Side-chain substitutions in a nanobody against 5-carboxymethyl-2-hydroxymuconate isomerase

The surface this nanobody was modeled to cover on 5-carboxymethyl-2-hydroxymuconate isomerase is mostly helical. It is formed by two separate stretches of the chain and mixes charged side chains with small residues such as glycine and alanine. All structures and binding outcomes here were computed, and none has been checked by experiment.

Target sequence: MPHLSLEYSANLRGKVDFTELCLKLRDAVLGTGLFEIGAIRVRAFEASAWAVADALPENGFVDMSFRIGKGRSQEEKKRAGEAIFSTATNAMSRLLETQNFALSLEIREIESTLSWKKNAMHDRLRKQ

Starting nanobody sequence: QVQLVESGGGLVQSGDSLRLSCTASGRISDLLFVGWYRQAPGKRRELVADIFDSGRLIYADSVKGRFTISRDNTKDTVYLQMNSLKPEDTAVYYCNAFSLPGPTNYWGKGTQVTVSS

Predicted complex (target, then binder):
């Protein structure tokens, strides 16, 4: 951790470059100064079926879930949340100007005794 | 590359005010956020206040209502106005910022604030 997952409705294909968005979000997470670069993961999952609000076919969503380890203050978690959410809102500003789009972010902490990790990128990046 | 230089620290009495400044060598309008951390001896550093490029502000609960963060883009400077200072505000205060693209996190060298009772 930190792991940022995006779930999005398939009707956003061609409206959002999700690969580019993931790169921008990874940069935002790094920029918080709270997380080591080798631990950062950002990924997007497409929902092939969805029903949003009043179920109009033009309604779409991007839901973000950010999983982190414990040890950061509430203010530090708010910094991370603001950085991620600001980056997402800037990248999807045209969608947010419509009346058919919902964007959300939540942060969850994982108990350290219930986390198992092997990450070879740490060794490589720390030697740089 | 951006350098951050803090100033305005010092020794004051409880109840006094101080204004800290953080001046960037580059344009602060290009930074996603600029903020202040503090670290007291033997304690973990803590985030005190942030200002984002959007204008959104974050404050630690311990300083809400007493501290105000602001910025002046024409001087590439972020300010922390610290009112009603308490001995527990004693710490080294660090300016911290982040830039995009090519993500880089910047830290100042810190400025000491000491509040005597």

Residues are numbered sequentially along each chain, not by an antibody scheme. At the outset, the nanobody's three complementarity-determining regions (CDRs) and part of its framework all touched the target. CDR3 lay over target residues Asp27 to Gly31, CDR2 and the framework faced the stretch from Glu75 to Ala83, and CDR1 spanned the two. Each variant was built from and compared with the working design, meaning the most favorable sequence up to that point.

1. Methionine in place of Leu32, glutamine in place of Asn96 and tyrosine in place of Leu100, compared with the starting design, were together predicted to reduce affinity. Leu32 in CDR1 had rested on target Ala83. In CDR3, Asn96 had hydrogen-bonded to target Arg79 and Leu100 had leaned on target Asp27. All three replacements were longer or bulkier, but the variant could not be placed reliably on the target, and no single substitution could be blamed.

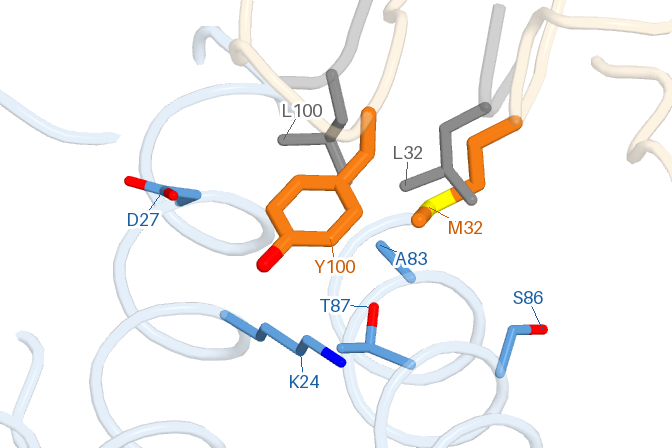
Methionine in place of Leu32 and tyrosine in place of Leu100 near target Asp27 and Ala83, with old side chains gray, new ones orange and target residues blue. These views use one predicted model apiece and draw its polar contacts as dashes; only those that persist from model to model count as bonds in the text.

2. With aspartate in place of Gly35 in CDR1, computed affinity declined relative to the working design. The glycine had only grazed target Arg79, and the variant settled into no dependable binding mode. An acid near an arginine can look attractive, but there may have been too little room here for a side chain.

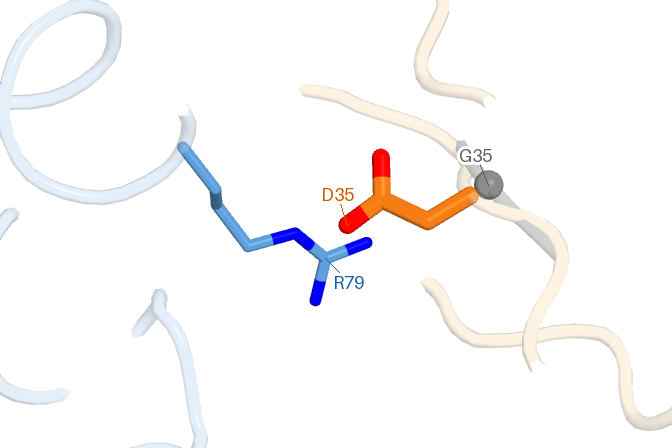
Aspartate in place of Gly35 near target Arg79, with the variant laid onto the earlier design's pose.

3. According to the structural model, glutamate in place of Asp50 decreased binding. This CDR2 aspartate had formed a salt bridge with target Arg79, whereas the variant's position on the target was uncertain. Glutamate keeps the charge and adds one methylene group, so the pairing probably depended on reach as well as charge.

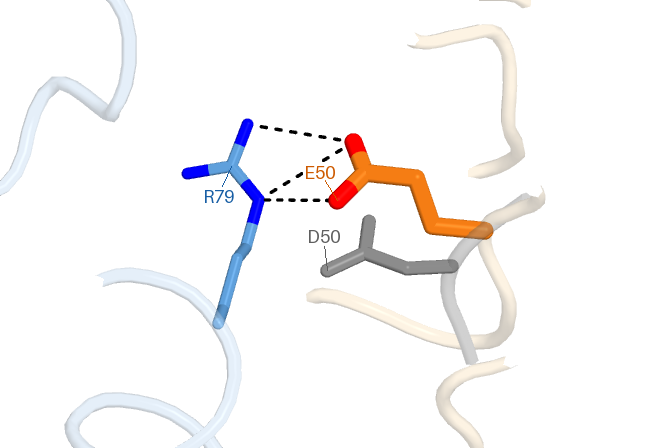
Glutamate in place of Asp50, shown with target Arg79.

4. Introduced into CDR3, valine in place of Pro103 produced a large gain in predicted binding, and the variant became the working design. Valine lay against target Asp27 and Leu30, just as proline had, while the binder's Leu100 picked up a contact with target Ala28. Removing proline's backbone constraint while keeping a compact nonpolar side chain may have let the loop settle more closely.

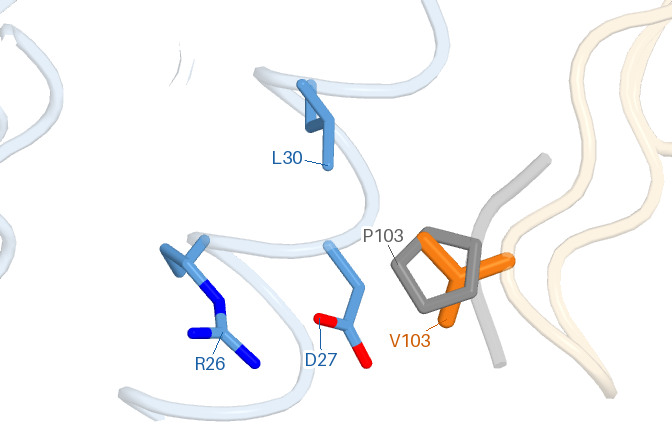
Valine in place of Pro103 beside target Arg26, Asp27 and Leu30.

5. Phenylalanine in place of Val103, compared with the working design, was predicted to reduce affinity sharply. The ring kept target Asp27 but left Leu30 for Lys24 and Ala28. Elsewhere, the binder's Phe33 lost its packing on target Gly31 and Thr32, and framework Tyr37 lost a hydrogen bond to target Glu76. New contacts from Leu32 to target Ser86 and from Asn105 to the target Thr32 backbone did not compensate. The bulky ring seems to have shifted the wider interface.

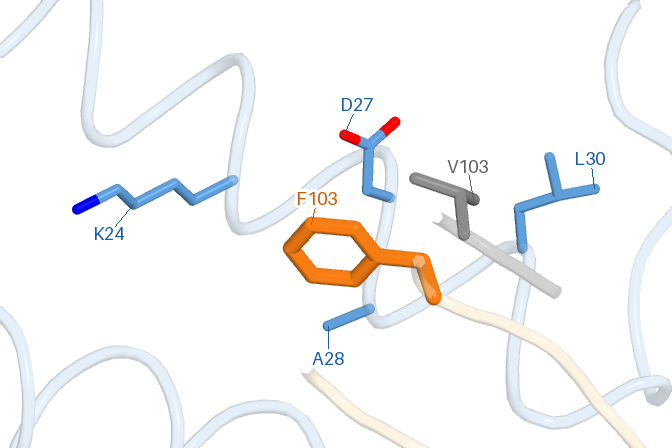
Phenylalanine in place of Val103 among target Lys24, Asp27, Ala28 and Leu30.

6. In silico, affinity with valine in place of Leu32 fell far below that of the working design. Leucine had covered target Ala83, and the variant yielded no trustworthy complex. Valine is also hydrophobic, but it is shorter and branches closer to the backbone, so it may have failed to reach so small a partner.

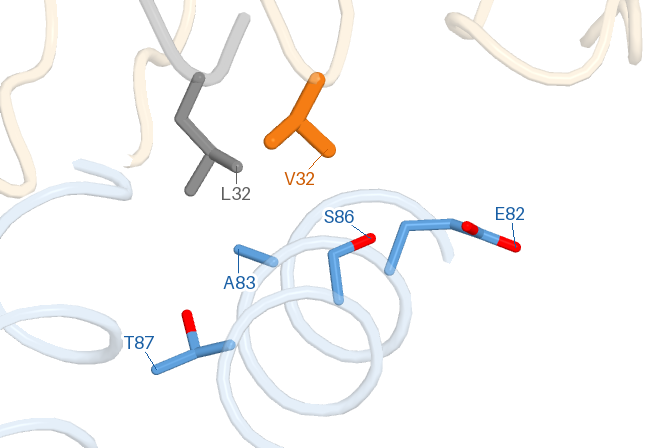
Valine in place of Leu32 near target Glu82, Ala83, Ser86 and Thr87.

7. According to the model, aspartate in place of Phe52 greatly decreased binding. The CDR2 ring had spread across target Arg79, Glu82 and Ala83, and without it no clear binding arrangement emerged. An aromatic face can pack against the aliphatic parts of charged side chains. Aspartate gave up that surface and probably also put a negative charge too near Glu82.

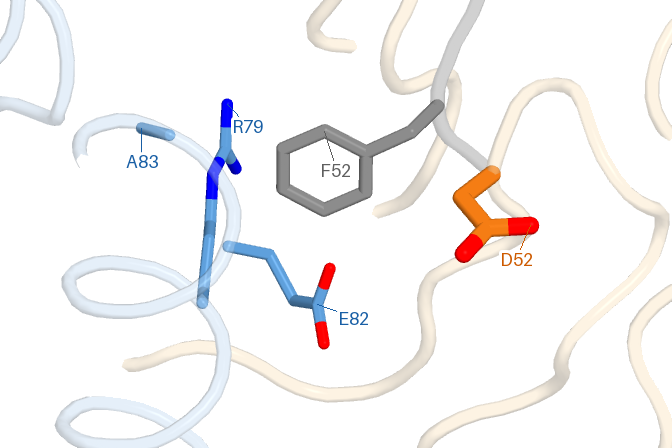
Aspartate in place of Phe52, with target Arg79, Glu82 and Ala83.

8. Introduced into CDR2, histidine in place of Ser54 produced a gain in modeled binding and was carried forward. Serine had scarcely reached target Glu82, whereas histidine both packed against it and hydrogen-bonded to it. The longer side chain, with a ring able to donate a hydrogen bond to a carboxylate, appears to have bridged the gap.

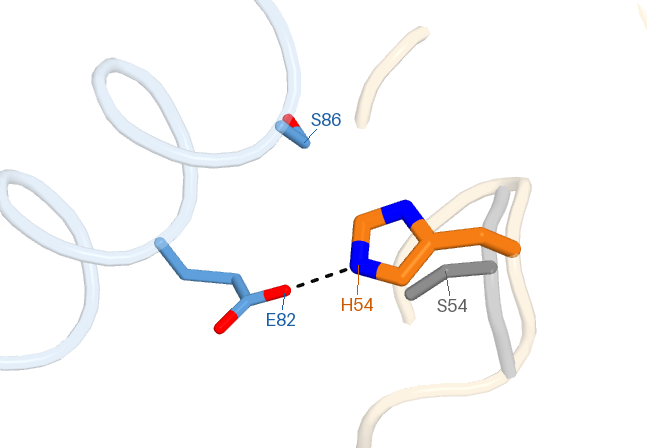
Histidine in place of Ser54 beside target Glu82 and Ser86.

9. Isoleucine in place of Phe33, leucine in place of Gly35 and lysine in place of Arg56 were jointly predicted to reduce affinity by a wide margin. Phe33 had spanned target Gly31, Thr32 and Arg79, Gly35 had sat at the edge of Arg79, and Arg56 in CDR2 had made a salt bridge with target Glu82. The variant could not be docked with confidence. Losing the ring or crowding position 35 could each have contributed, but the three effects could not be separated.

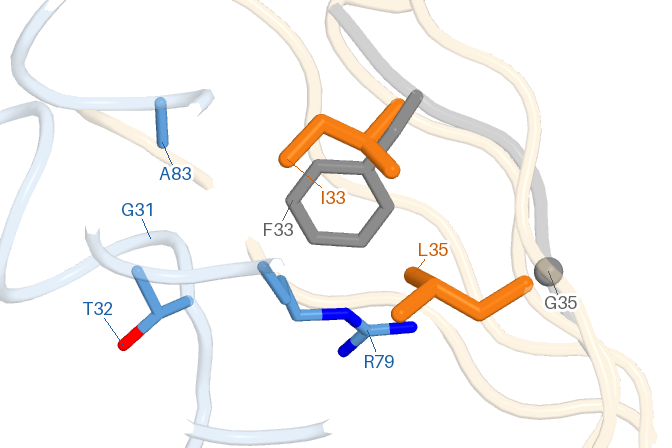
Isoleucine in place of Phe33 and leucine in place of Gly35 near target Gly31, Thr32, Arg79 and Ala83, with the variant laid onto the earlier design's pose.

10. With alanine in place of Pro101 in CDR3, computed affinity declined. Neither residue had a lasting contact with the target. Even so, the binder's Tyr37 lost its hydrogen bond to target Glu76, and His54 stopped packing on target Glu82 as Ile58 began to. The proline may have mattered indirectly, by holding the loop in shape.

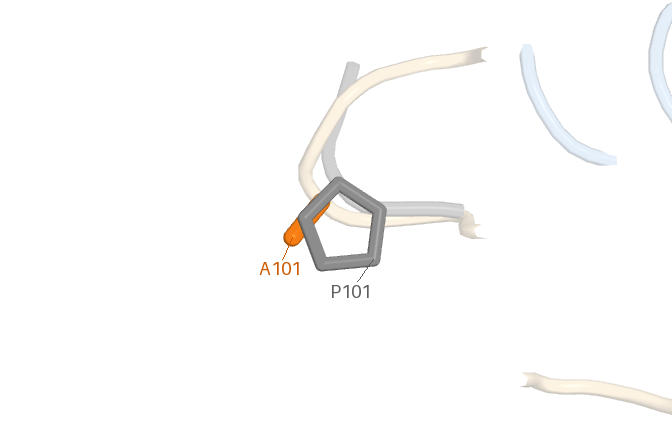
Alanine in place of Pro101, with no target residue close enough to be drawn.

11. According to the structural model, valine in place of Ile58 strongly decreased binding. In the working design this CDR2 isoleucine had rested on target Glu75 and Lys78, and the variant had no well-defined position on the target. Removing one methyl group may have loosened the packing in this sequence background, though the contacts hardly explain so large a loss.

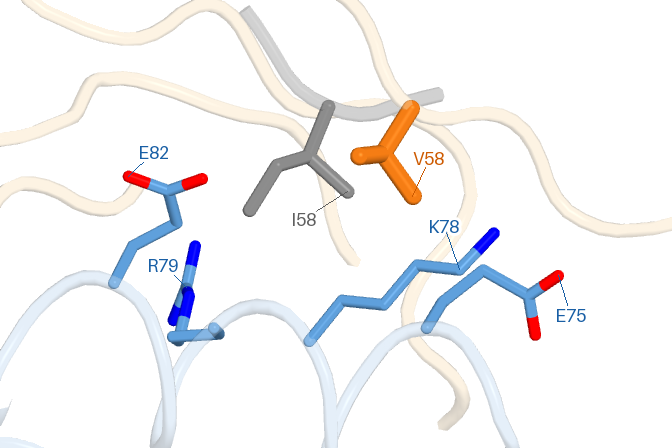
Valine in place of Ile58 near target Glu75, Lys78, Arg79 and Glu82.

12. Introduced together, threonine in place of His54, valine in place of Ile58 and asparagine in place of Ser99 produced a large gain in predicted binding, and all three entered the working design. Position 54 gave up target Glu82 and packed on Ser86, while the neighboring binder residue Asp53 gained hydrogen bonds to target Ser86 and Asn90. Val58 touched target Glu75, Lys78 and now Glu82, and the binder's Tyr37 traded its bond to target Glu76 for packing on Arg79. Position 99 in CDR3 made no steady contact before or after. CDR2 seems to have found a new fit, for which no one substitution can be credited. Valine at 58 had fared badly alone, so its effect apparently depended on the accompanying changes.

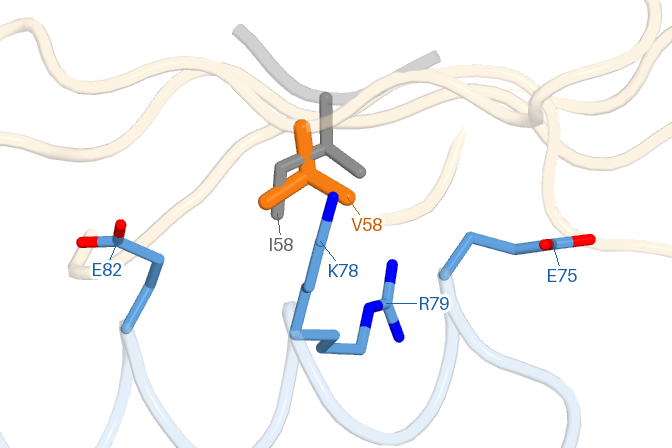
Valine in place of Ile58 in the triple variant, with target Glu75, Lys78, Arg79 and Glu82.

13. Valine in place of Leu32, compared with this new working design, was predicted to reduce affinity steeply. This time the complex could be interpreted, and valine only brushed target Ala83, where leucine had packed. In CDR3, Leu100 lost target Thr87 and Phe98 moved from target Asp27 to Ala28. Losses in two backgrounds supported the inference that position 32 needed leucine's reach.

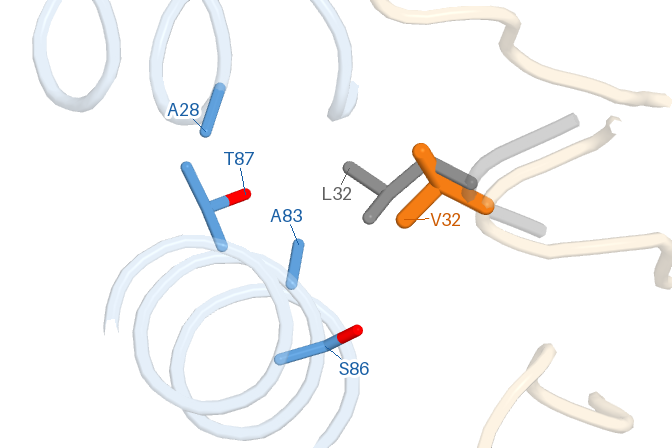
Valine in place of Leu32 near target Ala28, Ala83, Ser86 and Thr87.

14. In silico, affinity with serine in place of Arg56 was on par with that of the working design, which was left unchanged. Arginine's packing and salt bridge with target Glu82 gave way to a serine hydrogen bond to the same residue. The hydrogen bond to target Ser86 also passed from the binder's Asp53 to Thr54. A neutral polar contact seemed able to stand in for the charge pair.

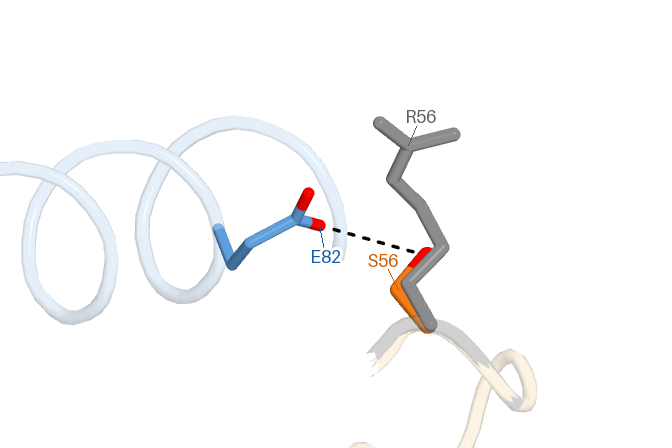
Serine in place of Arg56 beside target Glu82.

15. According to the model, tyrosine in place of Phe98 greatly decreased binding. Phenylalanine in CDR3 had lain against target Asp27 and Gly31. Tyrosine kept Gly31 but exchanged the packing on Asp27 for a hydrogen bond to its backbone, and the binder's Val103 gained contact with target Leu30. These changes do not readily explain the loss, although accommodating the hydroxyl may have cost more than the new bond returned.

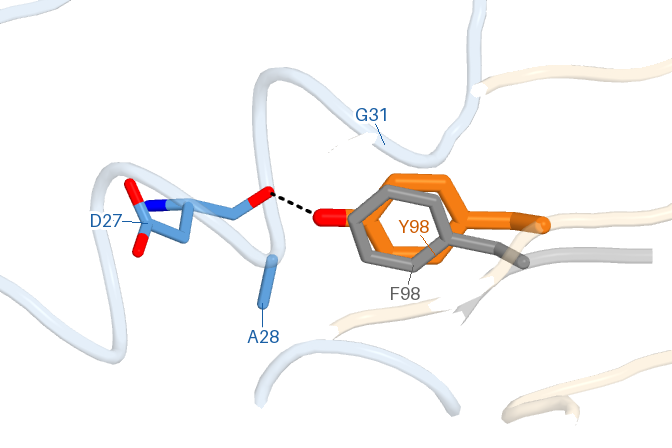
Tyrosine in place of Phe98, with target Asp27, Ala28 and Gly31.

16. Introduced into the working design, arginine in place of Asn96 produced a heavy loss in predicted binding. Asparagine had hydrogen-bonded to target Arg79, and the variant could not be positioned with any certainty. A much longer side chain probably did not fit here, and its positive charge would also have faced that of Arg79.

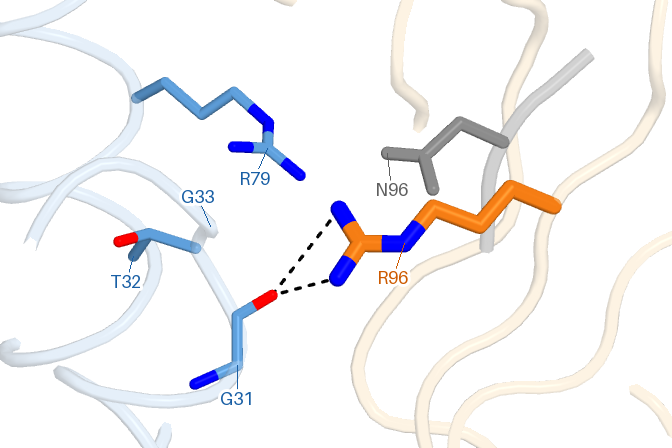
Arginine in place of Asn96 near target Gly31, Thr32, Gly33 and Arg79.

17. Glutamine in place of Asn96, compared with the working design, was predicted to reduce affinity substantially. Glutamine offers the same amide that had bonded to target Arg79, yet no reliable complex emerged. Since neutral glutamine and charged arginine both fared poorly, excess length was the simplest shared explanation.

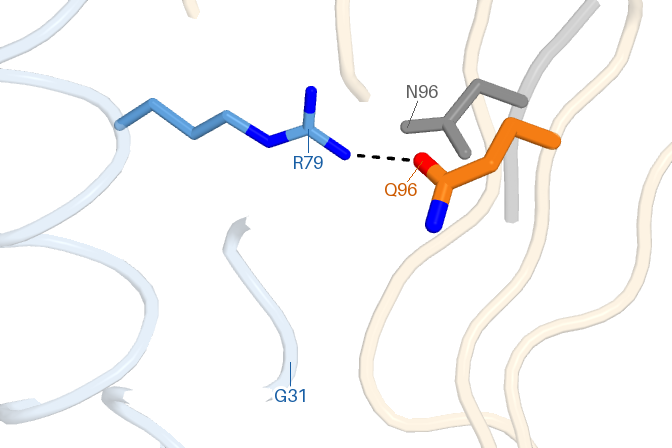
Glutamine in place of Asn96 near target Gly31 and Arg79.

18. With glycine in place of Asp50, asparagine in place of Tyr59 and tyrosine in place of Asn105, computed affinity dropped far below that of the working design. Asp50 had paired with target Arg79, Tyr59 in CDR2 had only skimmed target Glu75, and Asn105 in CDR3 had hydrogen-bonded to the target Gly31 backbone. The variant's binding mode was unresolved. Removing the salt bridge was a plausible cause, but the other two substitutions could not be cleared.

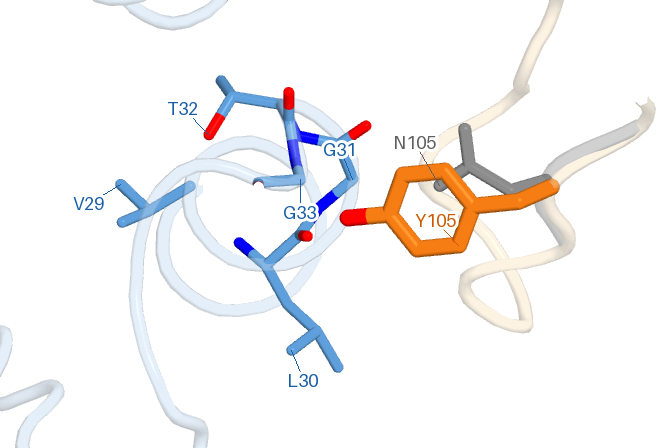
Tyrosine in place of Asn105 near target Leu30, Gly31 and Thr32, with the variant laid onto the earlier design's pose.

The best design overall was variant 12, which was predicted to bind far better than the starting nanobody and had a confidently modeled interface. It carried threonine in place of Ser54, valine in place of Ile58, asparagine in place of Ser99 and valine in place of Pro103.

Final nanobody sequence: QVQLVESGGGLVQSGDSLRLSCTASGRISDLLFVGWYRQAPGKRRELVADIFDTGRLVYADSVKGRFTISRDNTKDTVYLQMNSLKPEDTAVYYCNAFNLPGVTNYWGKGTQVTVSS

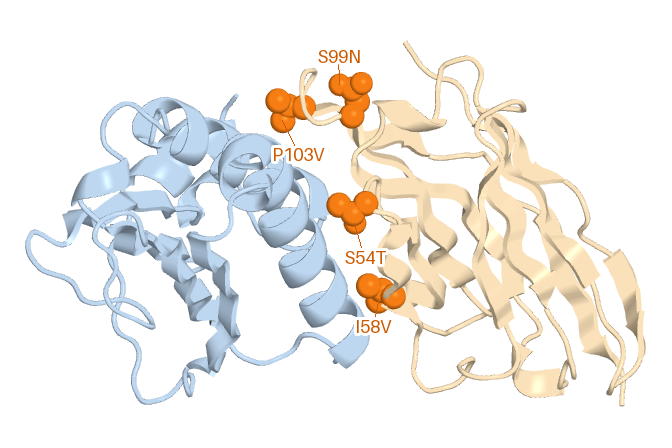
The final complex, with the target pale blue, the binder pale orange and the side chains that differ from the start as orange spheres.

The predictions favored a binder built closely around target Arg79. That meant short polar partners, aspartate at binder position 50 and asparagine at 96, with phenylalanines at 33 and 52 and framework Tyr37 and Leu47 packing alongside. Glycine remained the preferred residue at nearby position 35. Target Ala83 was best covered by leucine at 32.

Over target Asp27 to Gly31, the models favored nonpolar side chains of the right size: phenylalanine at binder position 98 and compact valine at 103, with Leu100 alongside and proline retained at 101. CDR2 allowed more variation. Arginine or serine at 56 suited target Glu82, and Thr54, Val58 and Asn99 were favored as a set, with Asp53 bonding to target Ser86 and Asn90.

The predictions argued against lengthening the partners of Arg79, shortening Leu32, replacing the ring at 52 with an acid, adding a hydroxyl at 98, placing an aromatic ring at 103, or using valine at 58 on its own. On this surface, even chemically conservative substitutions often lowered predicted binding when they changed a side chain's reach.